The binder covered a helical surface of the ribonuclease P protein component from Helicobacter, where leucine and isoleucine side chains lie among lysines and glutamates. All structures and outcomes described here are model predictions, and none has been tested experimentally.

Target sequence: MLDELRAEKNFPSKPYDSLKNKSEFDRVYQRGFKKHNSFFSLFVLDASKEPSHFKNPFFCRLKDTEKSCLLGLSVSKKVGNAVKRNLIKRRLRSLVLKHASLCQGFALVFVPKKDCERLDFLTLEKHFLEMLISIKGYMNKKEKGTNHTYAKP

Starting binder sequence: SFIEEAETLVKVFGGNISFEILLDFLAMVDDPEEARSVLEMIEKHQKNLSEEQKRELEKVVESI

Backbone model:
Amino acid sequence: MLDELRAEKNFPSKPYDSLKNKSEFDRVYQRGFKKHNSFFSLFVLDASKEPSHFKNPFFCRLKDTEKSCLLGLSVSKKVGNAVKRNLIKRRLRSLVLKHASLCQGFALVFVPKKDCERLDFLTLEKHFLEMLISIKGYMNKKEKGTNHTYAKP
Amino acid sequence: SFIEEAETLVKVFGGNISFEILLDFLAMVDDPEEARSVLEMIEKHQKNLSEEQKRELEKVVESI
């Protein structure tokens, strides 16, 4: 009964799944697009565009879990104590939950920097949306074969 | 939906979204009818859009 009701909504309680291991994080770092500022870095990889060979774990994971996206949070102990790090993690998860439709099909990694916990949610959200929309714009231009500028920061 | 995301963008940025972000966002919309609705939402609430900028946004929608 409860499982059927959740299936009817087409959205599980979390629209994302977590990156599981270092190999998955490393693939996003190596193959994804990056934006950053003084508060955090964001890496975004189009998981639907990863090779469809049997060694493409991201595509299979999204398909198998029926999640919108894959999320990694790389929060160094240098950023702060456990309370600060957990606050940052909670806010970043809330951003992805709120904007799941913009994250559809992607693997995202957030790398917060010192003082990221001092941002209020609205400011953090502005930074996230600016970065995400800009990265998706670069991806869209690349897909159309207009390879005039790849600014890799 | 992109309508809901557009409403959020306008609210979060207080109608002061950079033109580059508006172009990139609008170009993401695959459905022509939804793109038209998103454009109307943006033009209604976004401050300081010039007539030239409005024409450029219209061209993006027409290319969808």
């Amino acid at each position: 009964m409860l499982d059927e009701l959740r299936a009817e909504k087409n959205f599980p309680s979390k629209p994302y799944d977590s990156l599981k291991n270092k190999s998955e994080f490393d693939r996003v770092y190596q193959r994804g697009f990056k934006k950053h500022n003084s508060f955090f870095s964001l890496f975004v990889l189009d998981a639907s565009k990863e090779p469809s060979h049997f060694k493409n774990p991201f595509f299979c994971r999204l398909k198998d879990t029926e999640k919108s996206c894959l999320l990694g949070l790389s929060v160094s102990k240098k950023v702060g104590n456990a309370v600060k790090r957990n606050l940052i993690k909670r806010r970043l998860r809330s951003l992805v939950l709120k904007h799941a439709s913009l994250c559809q099909g992607f693997a995202l990694v957030f790398v917060p920097k010192k003082d990221c916990e001092r941002l209020d949610f609205l400011t953090l959200e502005k930074h996230f949306l600016e970065m995400l929309i800009s990265i998706k714009g670069y991806m869209n231009k690349k897909e159309k074969g207009t390879n005039h500028t790849y600014a890799k920061p | 939906s992109f309508i809901e995301e557009a409403e959020t963008l306008v609210k979060v940025f207080g109608g002061n979204i950079s033109f580059e972000i508006l172009l990139d966002f609008l170009a993401m919309v695959d459905d022509p009818e939804e793109a038209r609705s998103v454009l109307e939402m943006i033009e209604k609430h976004q401050k300081n859009l010039s007539e030239e900028q409005k024409r450029e946004l219209e061209k993006v929608v027409e290319s969808i």

The binder was a 64-residue minibinder, so every higher residue number below belongs to the target. Its first helix placed E5 against L102, and L9, V12 and F13 along the stretch from E125 to I133. On its second helix, I21 met E130 and I133, while M28 met I133 and K136. Each trial was made from, and compared with, the best design so far, called the parent.

## Trial 1: positions 9, 13, 25 and 27

When L to Y at position 9, F to Y at 13, F to V at 25 and A to L at 27 were introduced together, the predicted complex was far weaker. No reliable binding arrangement emerged. L9 and F13 had both rested on the target's L129, where polar hydroxyls might fit poorly, but no single mutation could be blamed. The starting design remained the parent.

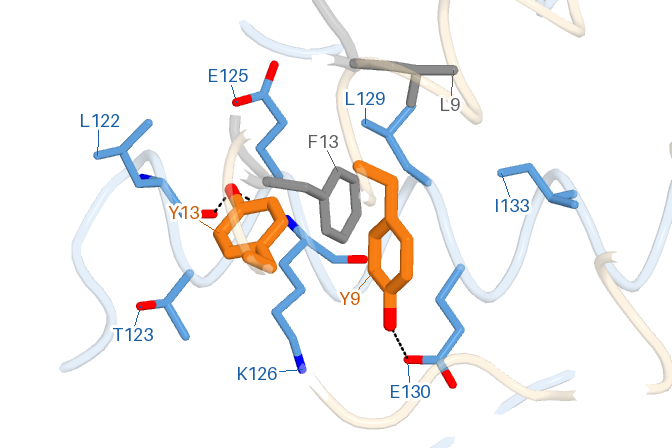
F to Y at 13 and L to Y at 9 near K126, L129, E130 and I133, with old side chains gray, new ones orange and target residues blue. Dashes in these pictures mark polar contacts in a single prediction; the discussion ignores those that don't recur across predictions.

## Trial 2: position 12

V to I at position 12 appeared to have little effect on predicted binding. Valine had packed against E125 and L129, whereas the slightly longer isoleucine lay against L122, E125 and K126. This looked like an even exchange of contacts, and the mutation was not kept.

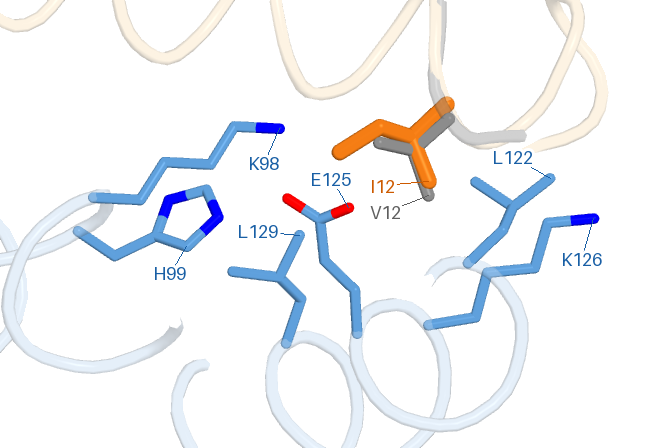
V to I at 12 near L122, E125, K126 and L129.

## Trial 3: positions 2, 5, 25 and 27

The computed effect of F to K at position 2, E to R at 5, F to L at 25 and A to Q at 27 was strongly detrimental. The variant could not be placed with confidence. Of the original residues, only E5 had made firm contact, with L102. Added positive charge might suit this lysine-rich surface badly, but the mutations were not separated, and all were dropped.

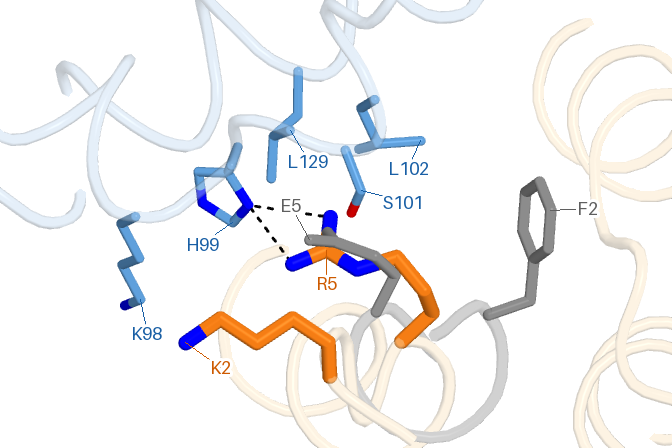
E to R at 5 and F to K at 2 near K98, H99, S101 and L102.

## Trial 4: position 27

With A to R at position 27, recognition of the target was predicted to deteriorate sharply. Alanine, on the second helix, had only grazed N140. The arginine variant made a backbone hydrogen bond to N140 but put a positive charge near K141. These mixed contacts did not explain so large a loss. The parent kept alanine.

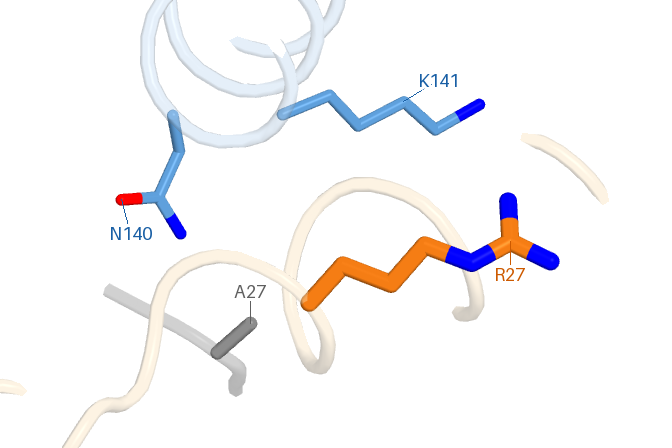
A to R at 27 beside N140 and K141.

## Trial 5: position 28

When M to I at position 28 was introduced, the modelled complex was about as tight as before. Isoleucine packed against I133 and K136 just as methionine had, and the binder's D24 gained contact with I133. Either hydrophobic side chain seemed adequate here, so the parent was unchanged.

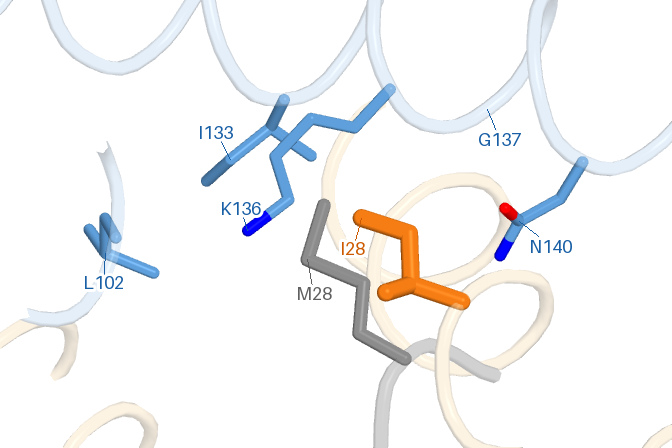
M to I at 28 near I133, K136, G137 and N140.

## Trial 6: position 25

F to I at position 25 appeared to impair predicted binding severely. Both residues only brushed I133, so target contacts did not account for the result. The ring may have supported the binder's own helix packing in a way that a smaller, branched side chain could not. Phenylalanine stayed.

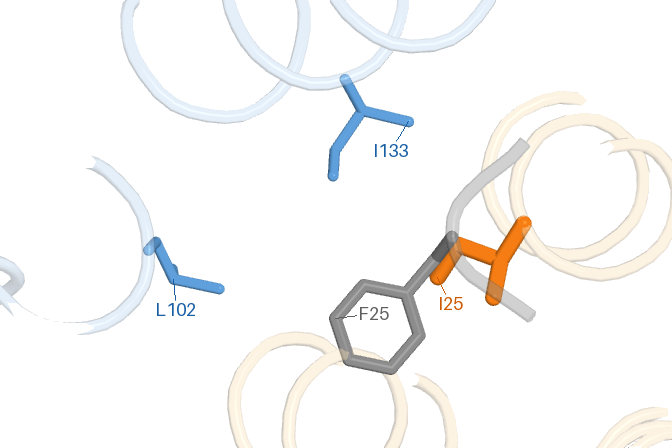
F to I at 25 near L102 and I133.

## Trial 7: position 21

The effect of I to L at position 21 on computed binding was favorable. Leucine kept the packing against E130 and I133. Farther along the second helix, D24 now met I133 and S134, and A27 met K141. Moving the side-chain branch away from the backbone may have let this helix settle closer to the target. This design became the parent.

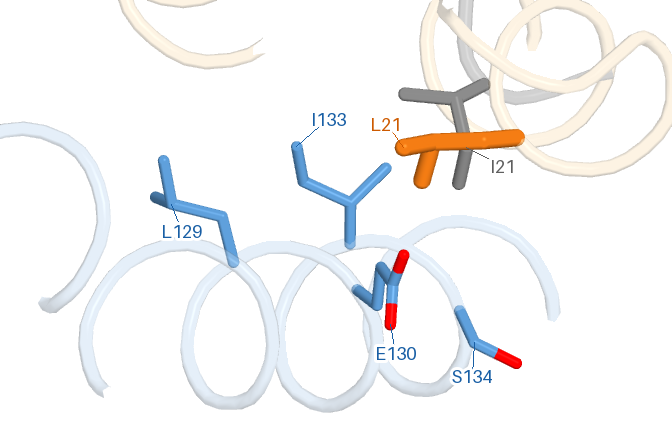
I to L at 21 near L129, E130, I133 and S134.

## Trial 8: positions 5, 13, 24 and 30

With E to A at position 5, F to Y at 13, D to T at 24 and D to H at 30, recognition was expected to deteriorate greatly. The binder shifted on the target. Position 5 lost a hydrogen bond to S101, position 24 its contact with S134, and position 30, in a loop, a salt bridge to K144.

Y13 formed a hydrogen bond to E130 but left L129, while V12 came away from E125 and L129, and L9 from I133. New hydrogen bonds from S1 to S101 and T8 to E125 apparently could not compensate. The whole set was discarded.

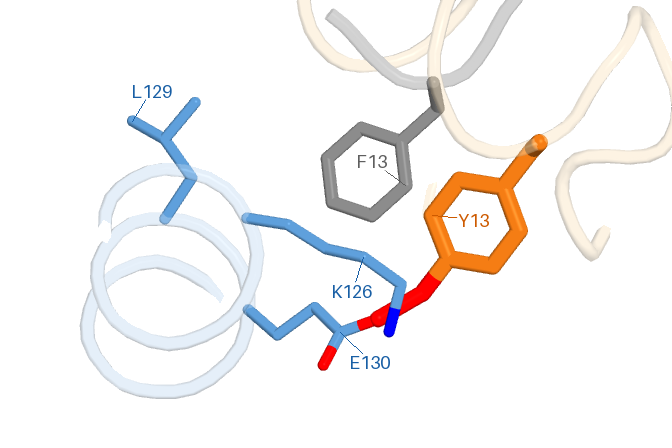
F to Y at 13 beside K126, L129 and E130.

## Trial 9: positions 5, 9, 13 and 24

When E to A at position 5, L to I at 9, F to L at 13 and D to A at 24 were combined, the predicted complex was much weaker. No dependable structure of the pair was obtained. All four original residues had touched the target, so lost polar groups and reshaped hydrophobic packing were both plausible causes. None of these mutations was retained.

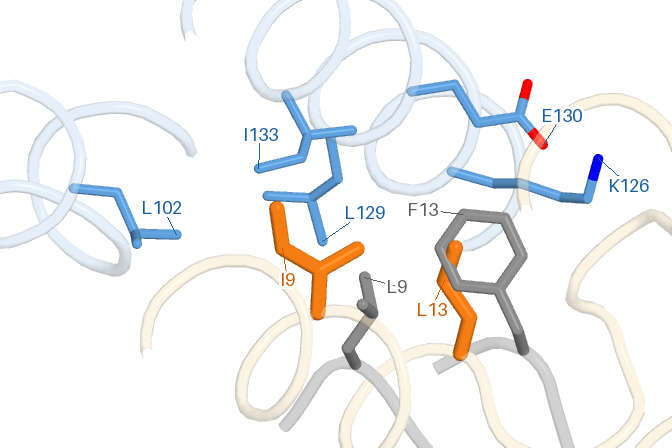
F to L at 13 and L to I at 9 near K126, L129, E130 and I133.

## Trial 10: position 28

M to I at position 28, now alongside L21, appeared to improve predicted binding. Methionine had packed against I133 and K136 and made a backbone hydrogen bond to N140, while isoleucine showed only the K136 contact. The contacts therefore did not explain the gain. Since this mutation had been neutral in trial 5, its value seemed to depend on leucine at 21. It was carried forward.

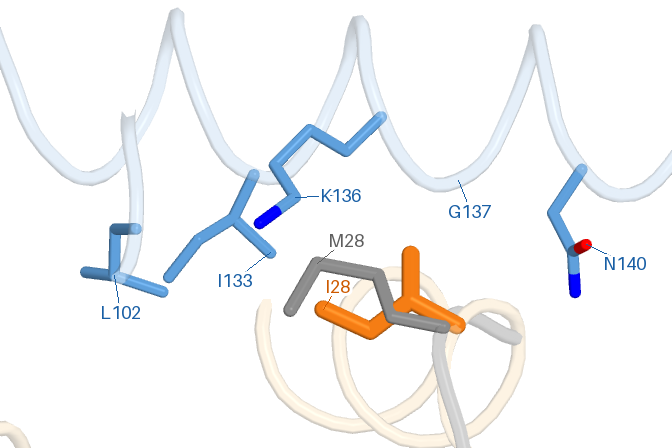
M to I at 28 beside I133, K136, G137 and N140.

## Trial 11: position 13

The modelled effect of F to W at position 13 was heavily detrimental. Tryptophan still packed against K126, L129 and E130, but the binder moved. V12 lost L129 and D24 lost S134, while F2 gained L102 and E5 gained H99. The larger ring probably fitted only by displacing both helices. The parent stood.

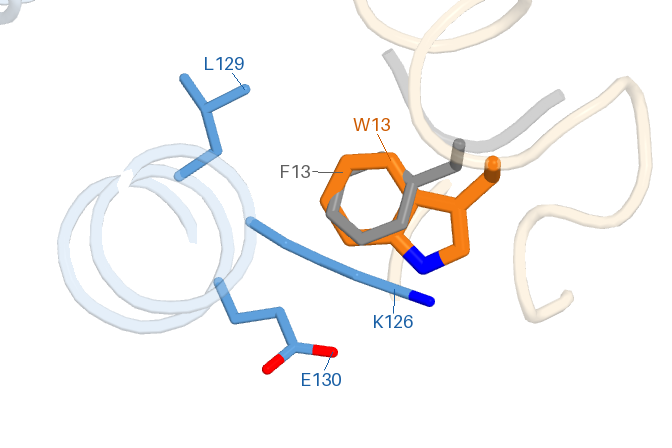
F to W at 13 beside K126, L129 and E130.

## Trial 12: position 13

With F to H at position 13, recognition was predicted to deteriorate steeply. The model found no convincing placement for the binder. Phenylalanine had lain against L129 and presumably the hydrocarbon stems of K126 and E130, a surface that a smaller, polar ring would likely cover poorly. Histidine was not adopted.

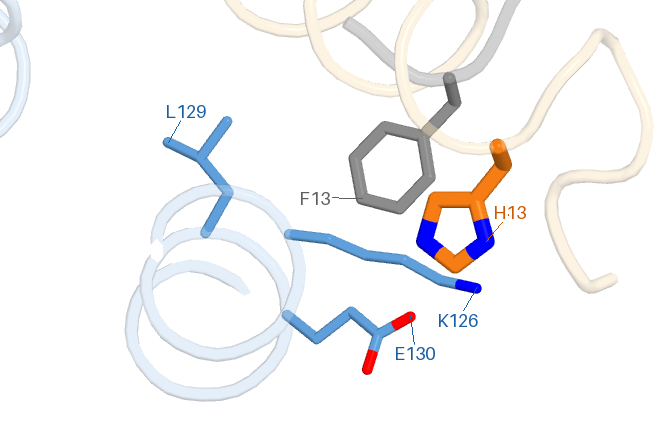
F to H at 13 near K126, L129 and E130.

## Trial 13: positions 12, 13, 25 and 30

When V to I at position 12, F to M at 13, F to Y at 25 and D to W at 30 were introduced, the computed complex was far weaker. Its geometry was too uncertain to read. In the parent, F25 had packed against I133 and D30 had only skimmed K144. Earlier single mutations made positions 13 and 25 the likeliest causes, though neither was isolated here. The parent was retained.

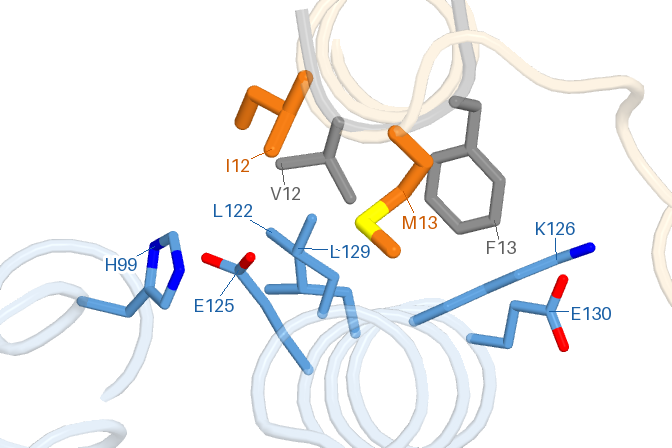
V to I at 12 and F to M at 13 near E125, K126, L129 and E130.

## Trial 14: positions 2, 12, 27 and 46

Together, F to R at position 2, V to I at 12, A to R at 27 and Q to K at 46 appeared to improve predicted binding. I12 added K126 to valine's contacts with E125 and L129. R27 kept alanine's G137 contact and backbone hydrogen bond to N140, but exchanged packing on K141 for a nearby like charge. R2 similarly sat near K136, and the loop position 46 made no lasting contact before or after.

The wider packing of I12 was a possible benefit, but that mutation had been neutral in trial 2, and credit could not be assigned. All four passed into the new parent.

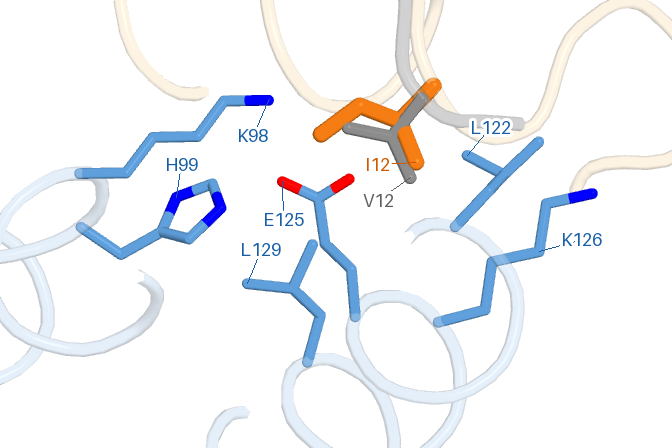
V to I at 12 beside L122, E125, K126 and L129.

## Trial 15: position 28

The predicted effect of I to V at position 28 was very unfavorable. The binder no longer took up a well-defined position. In this parent, isoleucine had reached I133 and K136, and valine, one carbon shorter, may have been too small to fill the space that isoleucine or methionine could. Isoleucine remained.

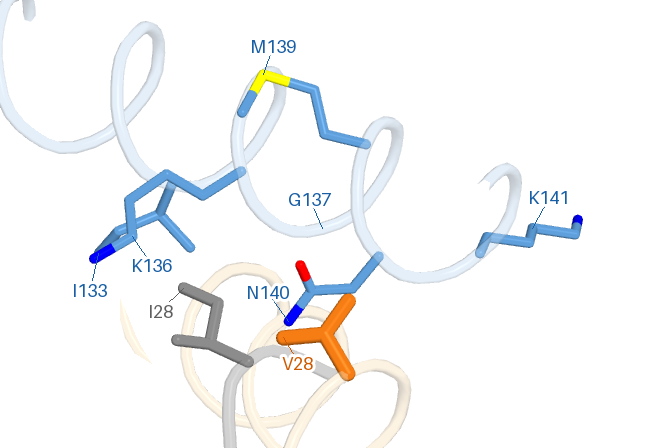
I to V at 28, laid onto the parent's pose, near I133, K136, G137 and N140.

## Trial 16: position 27

With R to A at position 27, recognition was expected to continue essentially unaltered. Alanine kept the backbone hydrogen bond to N140, lost G137 and packed against K141 without the like charge. Arginine thus seemed unnecessary for the gain in trial 14, yet it carried none of the penalty seen in trial 4. The parent kept R27.

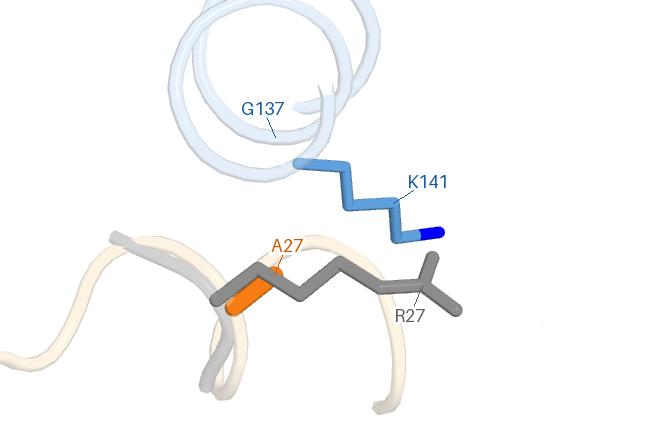
R to A at 27 beside G137 and K141.

## Trial 17: position 13

When F to Y at position 13 was introduced alone, the modelled complex was much weaker. No trustworthy binding mode remained. The only addition was a hydroxyl, suggesting that the site formed by K126, L129 and E130 accommodated extra length or polarity poorly. This mutation may also have contributed in trials 1 and 8. It was dropped.

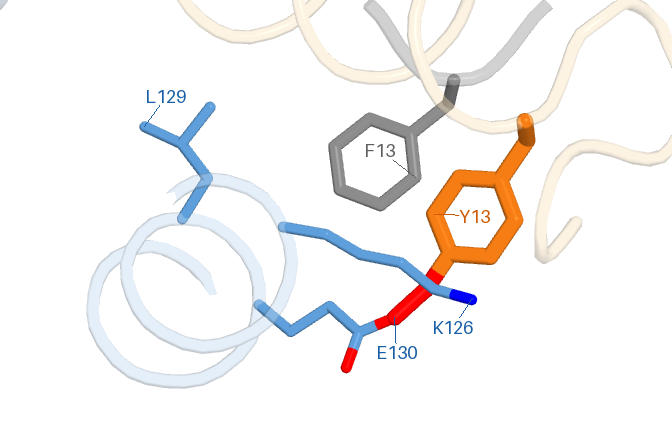
F to Y at 13 near K126, L129 and E130.

## Trial 18: position 12

I to W at position 12 appeared to impair predicted binding greatly. The model could not settle on a complex. Isoleucine had fitted against E125, K126 and L129, and the indole was probably too bulky for a site that had accepted valine and isoleucine. The parent was unchanged.

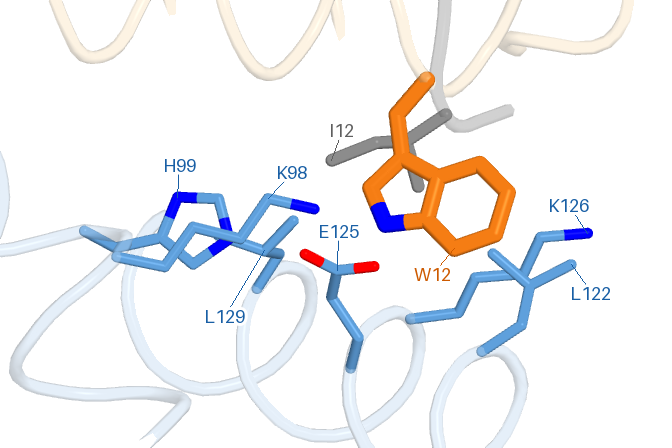
I to W at 12, laid onto the parent's pose, near L122, E125, K126 and L129.

## The resulting design

The best design overall came from trial 14 and carried R2, I12, L21, R27, I28 and K46. Its predicted binding was far better than that of the starting design, and its interface was modelled with confidence.

Final binder sequence: SRIEEAETLVKIFGGNISFELLLDFLRIVDDPEEARSVLEMIEKHKKNLSEEQKRELEKVVESI

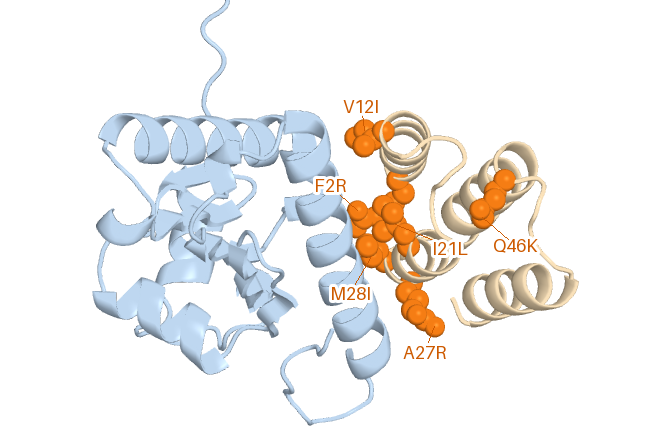
The whole final complex, with the target pale blue, the binder pale orange and side chains that differ from the start as orange spheres.

## What the predictions favored

The predictions favored closely fitted hydrophobic side chains around the target's L129 and I133. On the binder's first helix, that meant phenylalanine at 13, where tyrosine, tryptophan and histidine each caused a large predicted loss, and valine or isoleucine at 12, but not tryptophan. On the second, it meant leucine at 21, phenylalanine rather than isoleucine at 25, and isoleucine at 28, where methionine was workable and valine seemed too short.

L9 against L129 and I133, E5 against S101 and L102, and D24 against I133 and S134 also carried the interface, although they were only ever changed in groups. Position 27 took alanine or arginine in the final background, but arginine was costly in the starting one, and the added positive charges had no demonstrated benefit of their own. The changes most clearly disfavored were extra bulk at 12 and 13, polar rings at 13, and smaller branched residues at 25 and 28.